A protein surface that mixes carboxylates with hydrocarbon sets a binder two tasks at once: it must cover the nonpolar side chains without stranding the charged ones away from water. The site considered here, on a DUF4333 domain-containing protein from Demequina, added a third, because it included a β-strand with backbone groups available for hydrogen bonding.

Target sequence: MTRCAHHAGRAAAVALGATLVTSALAACTASVNLTVDADSLADKVATALQEEVGSDAPPHMDCGDEPVDIVVNETVVCALSVDGEDAVYDTIVTITAVDGTSYDFSVDVADTPR

Starting sequence of the 77-residue minibinder: QRLRERFRLIIYMAERVAQRADEIRIEIRRDENGIYYIFIFRRRRGGRPIYAYVYIYYNKRTGKISAAIIFDFRQDA

Structure prediction before any mutation:
Amino acid sequence: MTRCAHHAGRAAAVALGATLVTSALAACTASVNLTVDADSLADKVATALQEEVGSDAPPHMDCGDEPVDIVVNETVVCALSVDGEDAVYDTIVTITAVDGTSYDFSVDVADTPR
Amino acid sequence: QRLRERFRLIIYMAERVAQRADEIRIEIRRDENGIYYIFIFRRRRGGRPIYAYVYIYYNKRTGKISAAIIFDFRQDA
């Protein structure tokens, strides 16, 4: 749940709360992290795999419906499949580094289909 | 025959990664129960390397083989 606004969220604060930036320091330090839609993460991972493997199309990647917190060591279990095959592989995505809105991740593809 | 089917995706990905790698290293490690073979593939893209790792473990106590392929993606700033 990302309450820290990108640039556009200031309109509501201008009414009265503008004077009360006092709590912002604690809030920003206590709860600030990027979250991404699971579909966005899935697309990013699929594209990265496609590019590294050099395949004509990205694999299908399903990382569920829950928003993903982009914090170091956050882990998401995704389902990987490719066109023309029935097999679905568990694929573990782990956030390994975060720098602002940029992040690194590792992808661990299981040796046994589900 | 079943091992080939079981590891089909990992073998496919490993073959393609190996063809694109600019450096390949192999490390062999042992523990009490077996042997790890670790293939380390590096590919440079725009100044930052991308690494892939293929782990193959032979458990000599059970006779079983397991594997994993792990990609380590690092974003540019």

All structures and binding outcomes described here came from a predictive model, and none was measured.

At the start, the binder's fourth strand paired with the target strand that includes F105, V107 and V109. The binder's first helix lay against target Y89, D111 and V53, and several binder arginines reached acidic groups around the site. Every mutation below was made in the binder, and each variant was compared with the working design, meaning the best one found up to that point.

R43H, in the second strand, left the predicted likelihood of binding essentially unchanged. The arginine had formed a salt bridge with target E52, whereas the histidine hydrogen-bonded to that glutamate and rested against it. Binder R45 also gained a hydrogen bond to the backbone of target E51. A full positive charge therefore seemed dispensable here, at least with a polar partner in its place. R43 stayed.

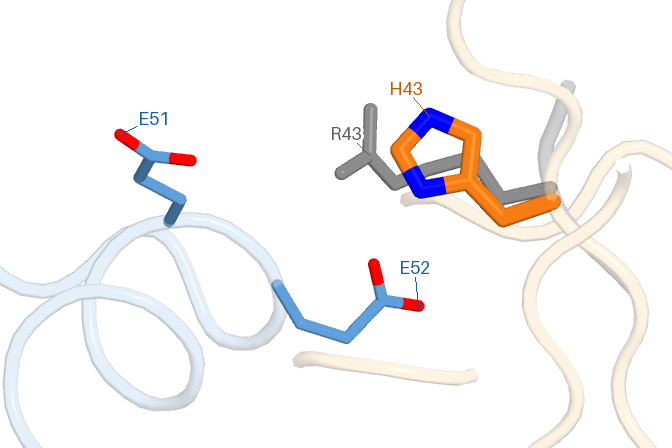
R43H beside target E51 and E52, with the old side chain in gray, the new one in orange and target residues in blue. In every panel, a dashed line is a polar contact in that particular model; the text follows the consensus of the predictions, so the two can differ.

Q75W, at the end of the fourth strand, made no real difference in the model. Glutamine had leaned on target K44 and Y103. Tryptophan lost those contacts despite its size, but kept the backbone hydrogen bond to target D104, which suggested that the main chain mattered more here than side-chain packing. The mutation was not kept.

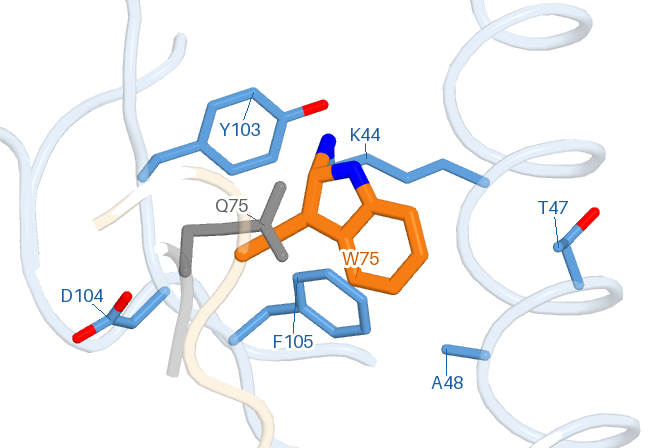
Q75W with target K44, Y103, D104 and F105.

I10R, in the first helix, had a strongly negative predicted effect. Isoleucine had packed against target D111, so an arginine might have been expected to form a salt bridge. Instead the model could not place the binder with confidence, leaving no new contacts to interpret. One possibility was that the helix needed a compact hydrophobic residue to sit properly. I10 remained.

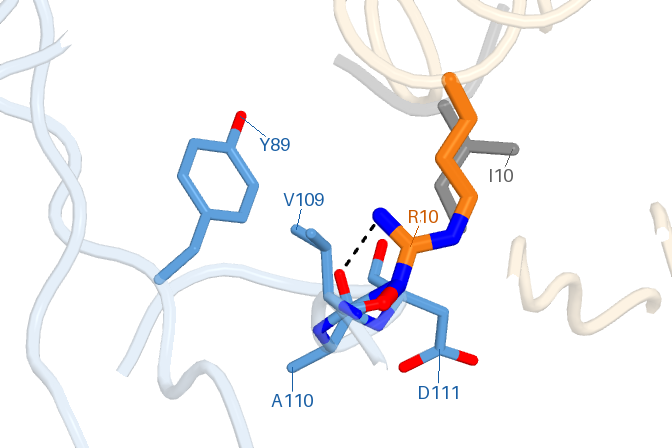
I10R with target Y89, V109, A110 and D111.

I70V, in the fourth strand, was neutral in the prediction. Both side chains lay against target D108. Both are also β-branched and well suited to a strand, so the extra carbon of isoleucine apparently added little. The working design did not change.

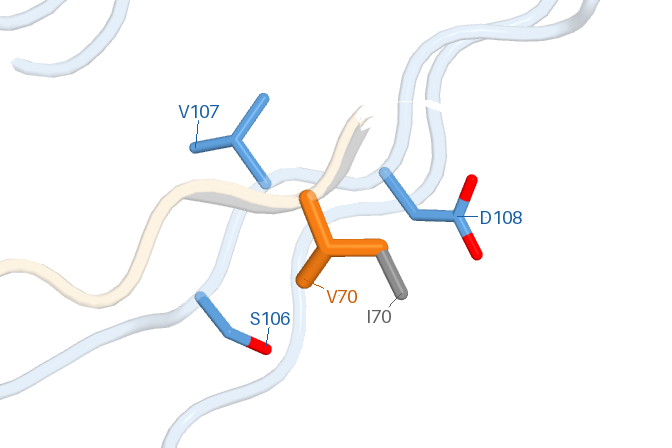
I70V with target S106, V107 and D108.

F73L, further along that strand, made the binder more likely to bind, by the model. Phenylalanine had touched target A48, L49, E52, F105 and V107. Leucine gave up L49 and V107 but kept the others, along with the backbone pairing to F105. Nearby, binder R74 traded its packing on target D104 for a salt bridge with D99, and binder A77 met target T101 and hydrogen-bonded to S102. The smaller side chain may have let the end of the strand settle more favorably. F73L entered the working design.

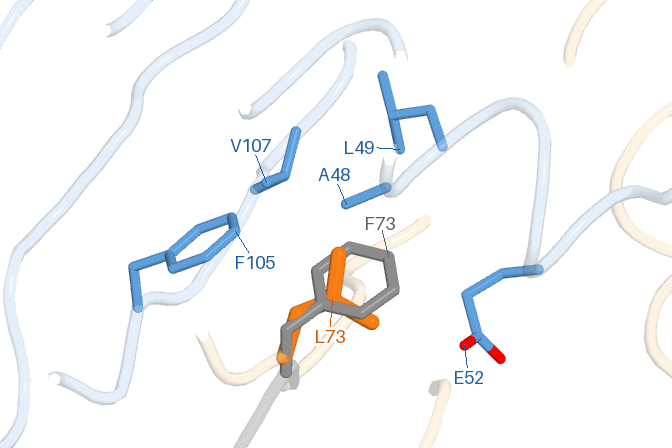
F73L among target A48, L49, E52, F105 and V107.

I69L produced no clear change in predicted binding. Leucine preserved the backbone pairing with target V109 but lost isoleucine's packing against that residue. Elsewhere, binder R43 gained a salt bridge with target E51, while binder Y12 and F71 lost touch with target V53, and binder R6 with target T112. These shifts may have roughly cancelled, and the variant was set aside.

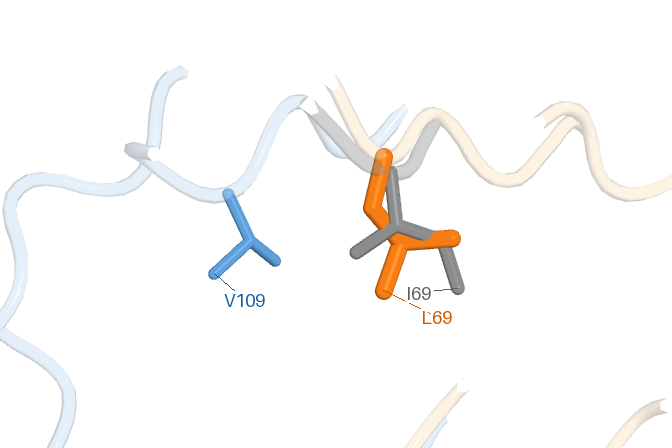
I69L opposite target V109.

I70V, now in the presence of L73, again left the prediction about where it was. Valine still rested on target D108, and the loss of the hydrogen bond from binder R6 to target T112 carried no evident cost. The working design kept its isoleucine.

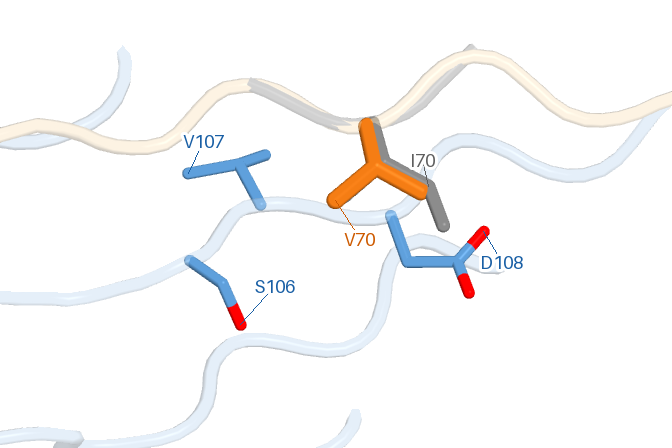
I70V alongside target S106, V107 and D108.

A67R, I69L and I70V together had a positive predicted effect. Alanine 67 had offered target D111 only a backbone hydrogen bond, whereas arginine lay against it and formed a salt bridge. L69 still paired with target V109, and V70 still touched target D108. The binder's N-terminal region also rearranged: R8 replaced R6 as a partner for target D111, F7 moved to target E85, and L9 reached target L80. Since the other two mutations had been neutral singly, charge pairing by R67 was the most plausible cause, although it was never tested alone. All three were carried forward.

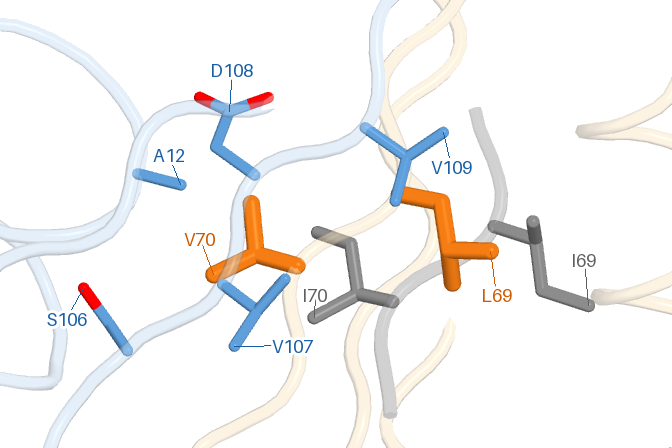
I69L and I70V along target S106, V107, D108 and V109.

With I10Y, R48E and Y55P, the binder became far less likely to bind, by the model. Tyrosine still packed on target D111, but binder R8 lost its salt bridge there and binder F7 shifted from target E85 to D111 and T112. Positions 48 and 55, in the third strand, had no lasting contact with the target before or after. Proline lacks the amide hydrogen used in strand pairing, so damage to the binder's own fold was plausible, but the three effects could not be separated. None was retained.

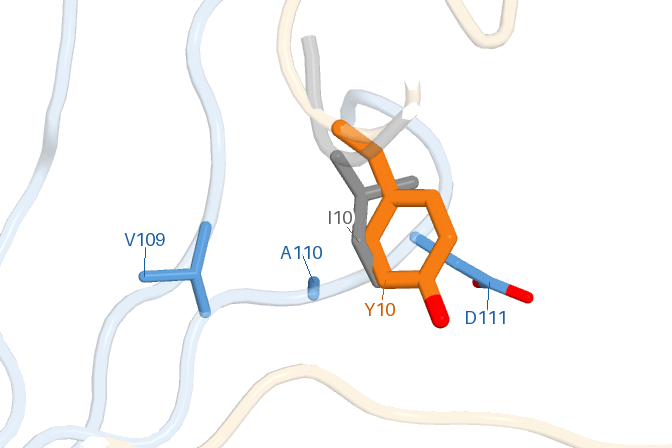
I10Y near target V109, A110 and D111.

R74L sharply lowered the predicted likelihood of binding. In the working design, this fourth-strand arginine formed salt bridges with both target D99 and D104. Leucine merely lay against D104, putting hydrocarbon beside a carboxylate with no charge to compensate it. Binder F7 also lost contact with target E85. The lost charge pairing was the likeliest explanation, and R74 was kept.

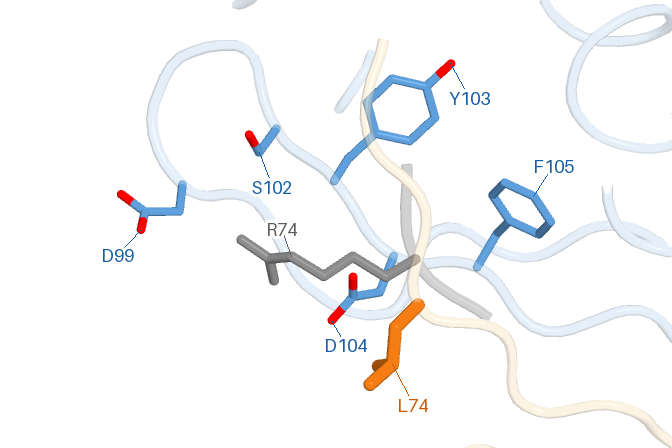
R74L with target D99, S102, Y103 and D104.

For I10K, the predicted effect was strongly negative. Where isoleucine had simply packed on target D111, lysine formed a salt bridge with it, touched target V109 and A110, and hydrogen-bonded to the V109 backbone. However, binder R8 lost its own bridge to D111, and binder F7 and L9 left target E85 and L80. As with arginine, a long charged side chain may have suited the seating of this helix poorly, whatever contacts it could make itself. The variant was discarded.

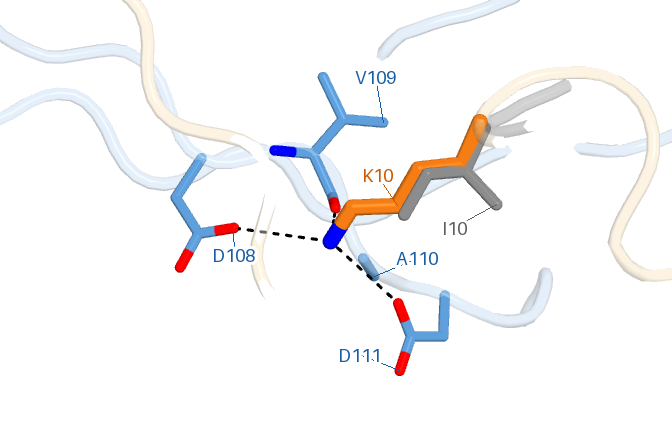
I10K with target D108, V109, A110 and D111.

Q75G made binding less likely in the model. Glycine kept the backbone pairing with target Y103 that glutamine now had, but lost the packing on target K44 and Y103. Binder R74 also lost its bridge to target D99, and binder A77 its hydrogen bond to target S102. Tryptophan had shed the same packing without penalty in an earlier design, so the likelier cause was glycine's flexibility loosening the end of the strand. Q75 stayed.

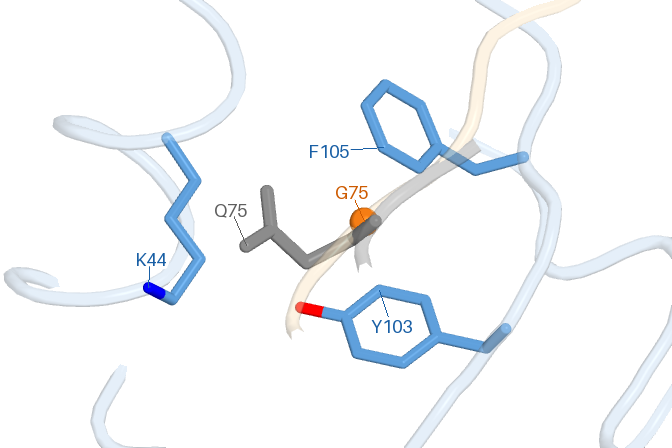
Q75G with target K44, Y103 and F105.

V70I, which restored the original residue, had no appreciable predicted effect. Contact with target D108 persisted, consistent with the two side chains being interchangeable here. The working design kept valine.

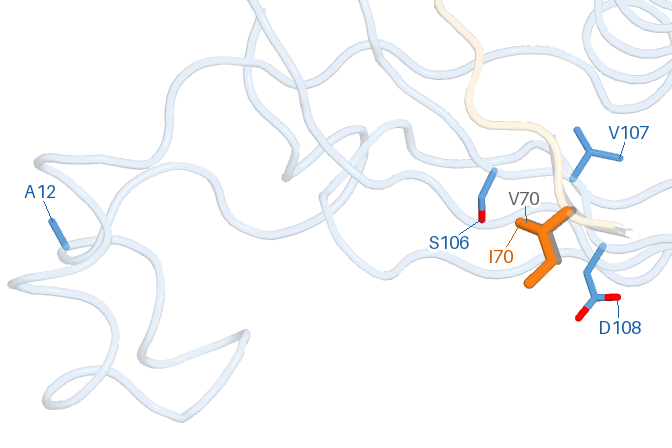
V70I next to target S106, V107 and D108.

I10K, I50F and R74K in combination left the binder much less likely to bind, according to the model. The original residues had contacted target D111, E52 and the D99 and D104 pair, respectively, but the variant had no reliable modelled position on the target. I10K alone had already been very unfavorable, so little could be learned about F50 or about lysine as a substitute for R74. All three were dropped.

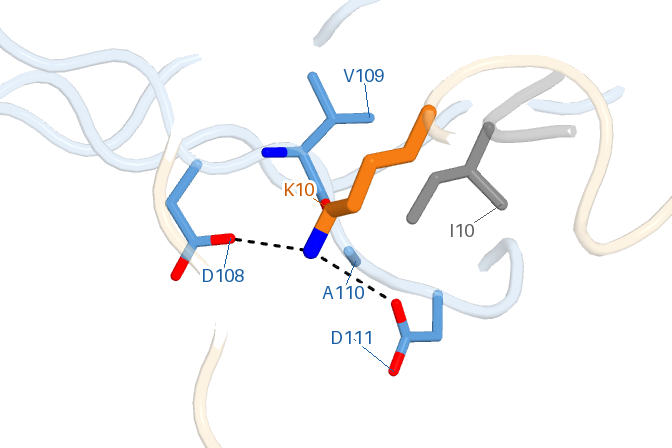
I10K shown against target D108, V109, A110 and D111.

D72Y, in the fourth strand, raised the predicted likelihood of binding. Aspartate had only grazed target F105 and S106, whereas tyrosine packed against S106, and binder M13 gained contact with target V109. Tyrosine favors strands more than aspartate does, and the mutation also removed a negative charge near an acidic surface. Either feature could have helped, as could the added packing. Y72 joined the working design.

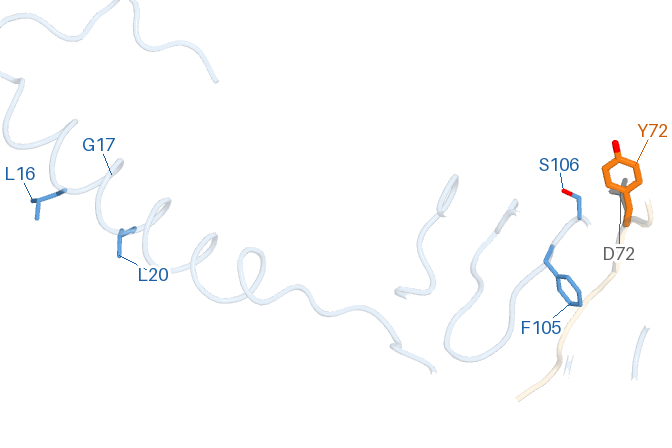
D72Y with target L16, G17, L20, F105 and S106.

The predicted effect of R67A, Q75E and A77L together was negative. Alanine 67 exchanged the salt bridge with target D111 for a backbone hydrogen bond, while binder R8 and F7 swapped back to their starting partners and binder L9 left target L80. E75 kept glutamine's contacts and added target F105, and L77, in the terminal loop, extended its reach to target L34 and Y103. That extra packing was not enough. Losing R67 and adding an acid near an acidic target were both plausible costs, though neither was isolated. The working design stood.

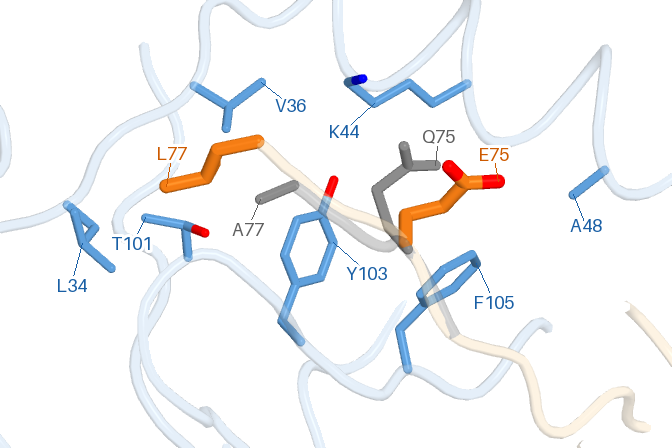
Q75E and A77L with target L34, K44, T101, Y103 and F105.

V17M, in the first helix, reduced the modelled chance of binding. Valine had scarcely reached target E52, and methionine only brushed target E52 and V53. Meanwhile binder L9 lost its packing on target L80 and its backbone hydrogen bond to target Y89, and binder M13 lost target L49. The longer side chain may have nudged the helix out of place while gaining little itself. V17 was retained.

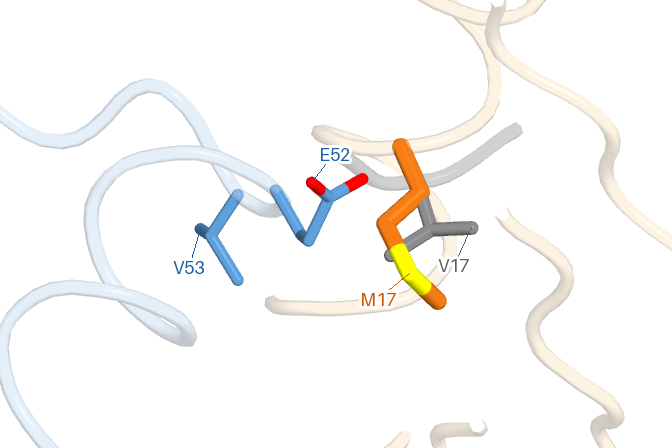
V17M near target E52 and V53.

The best design overall carried A67R, I69L, I70V, D72Y and F73L, all in the fourth strand. By the model, it was far more likely to bind than the starting design, and its interface was predicted with confidence.

Final sequence: QRLRERFRLIIYMAERVAQRADEIRIEIRRDENGIYYIFIFRRRRGGRPIYAYVYIYYNKRTGKISRALVFYLRQDA

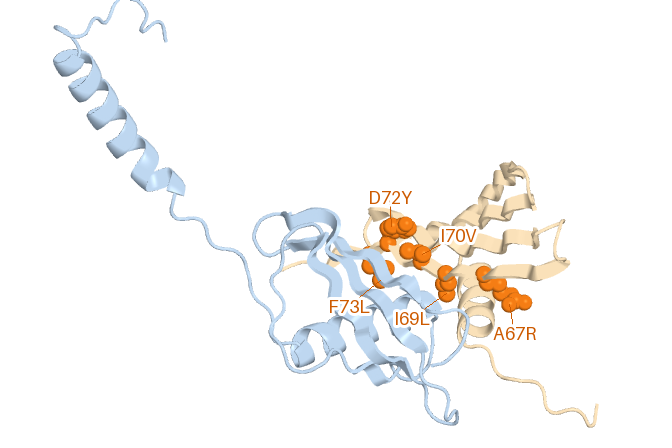
The final complex, with the target in pale blue, the binder in pale orange and the side chains that differ from the start as orange spheres.

For this target, the predictions favored a binder strand paired through positions 69, 71, 73 and 75 with the backbone of target V109, V107, F105 and Y103. Along it, they preferred leucine to phenylalanine at 73 and tyrosine to aspartate at 72, while accepting isoleucine or leucine at 69 and isoleucine or valine at 70. They favored arginine near both ends: at 74, facing target D99 and D104, and, on less direct evidence, at 67, facing target D111.

Beside the strand, the favored design kept I10 and V17 in its helix. Binder L9, M13 and F71 covered the target's hydrophobic residues, and R16, R20 and R43 met the target from E51 to G54, although of these only R43 was varied, and histidine served about as well. The predictions argued against lysine or arginine at 10, leucine at 74, glycine at 75 and methionine at 17. Above all, they favored judging each new contact by what happened to the rest of the interface, since even a new salt bridge could accompany a much poorer prediction.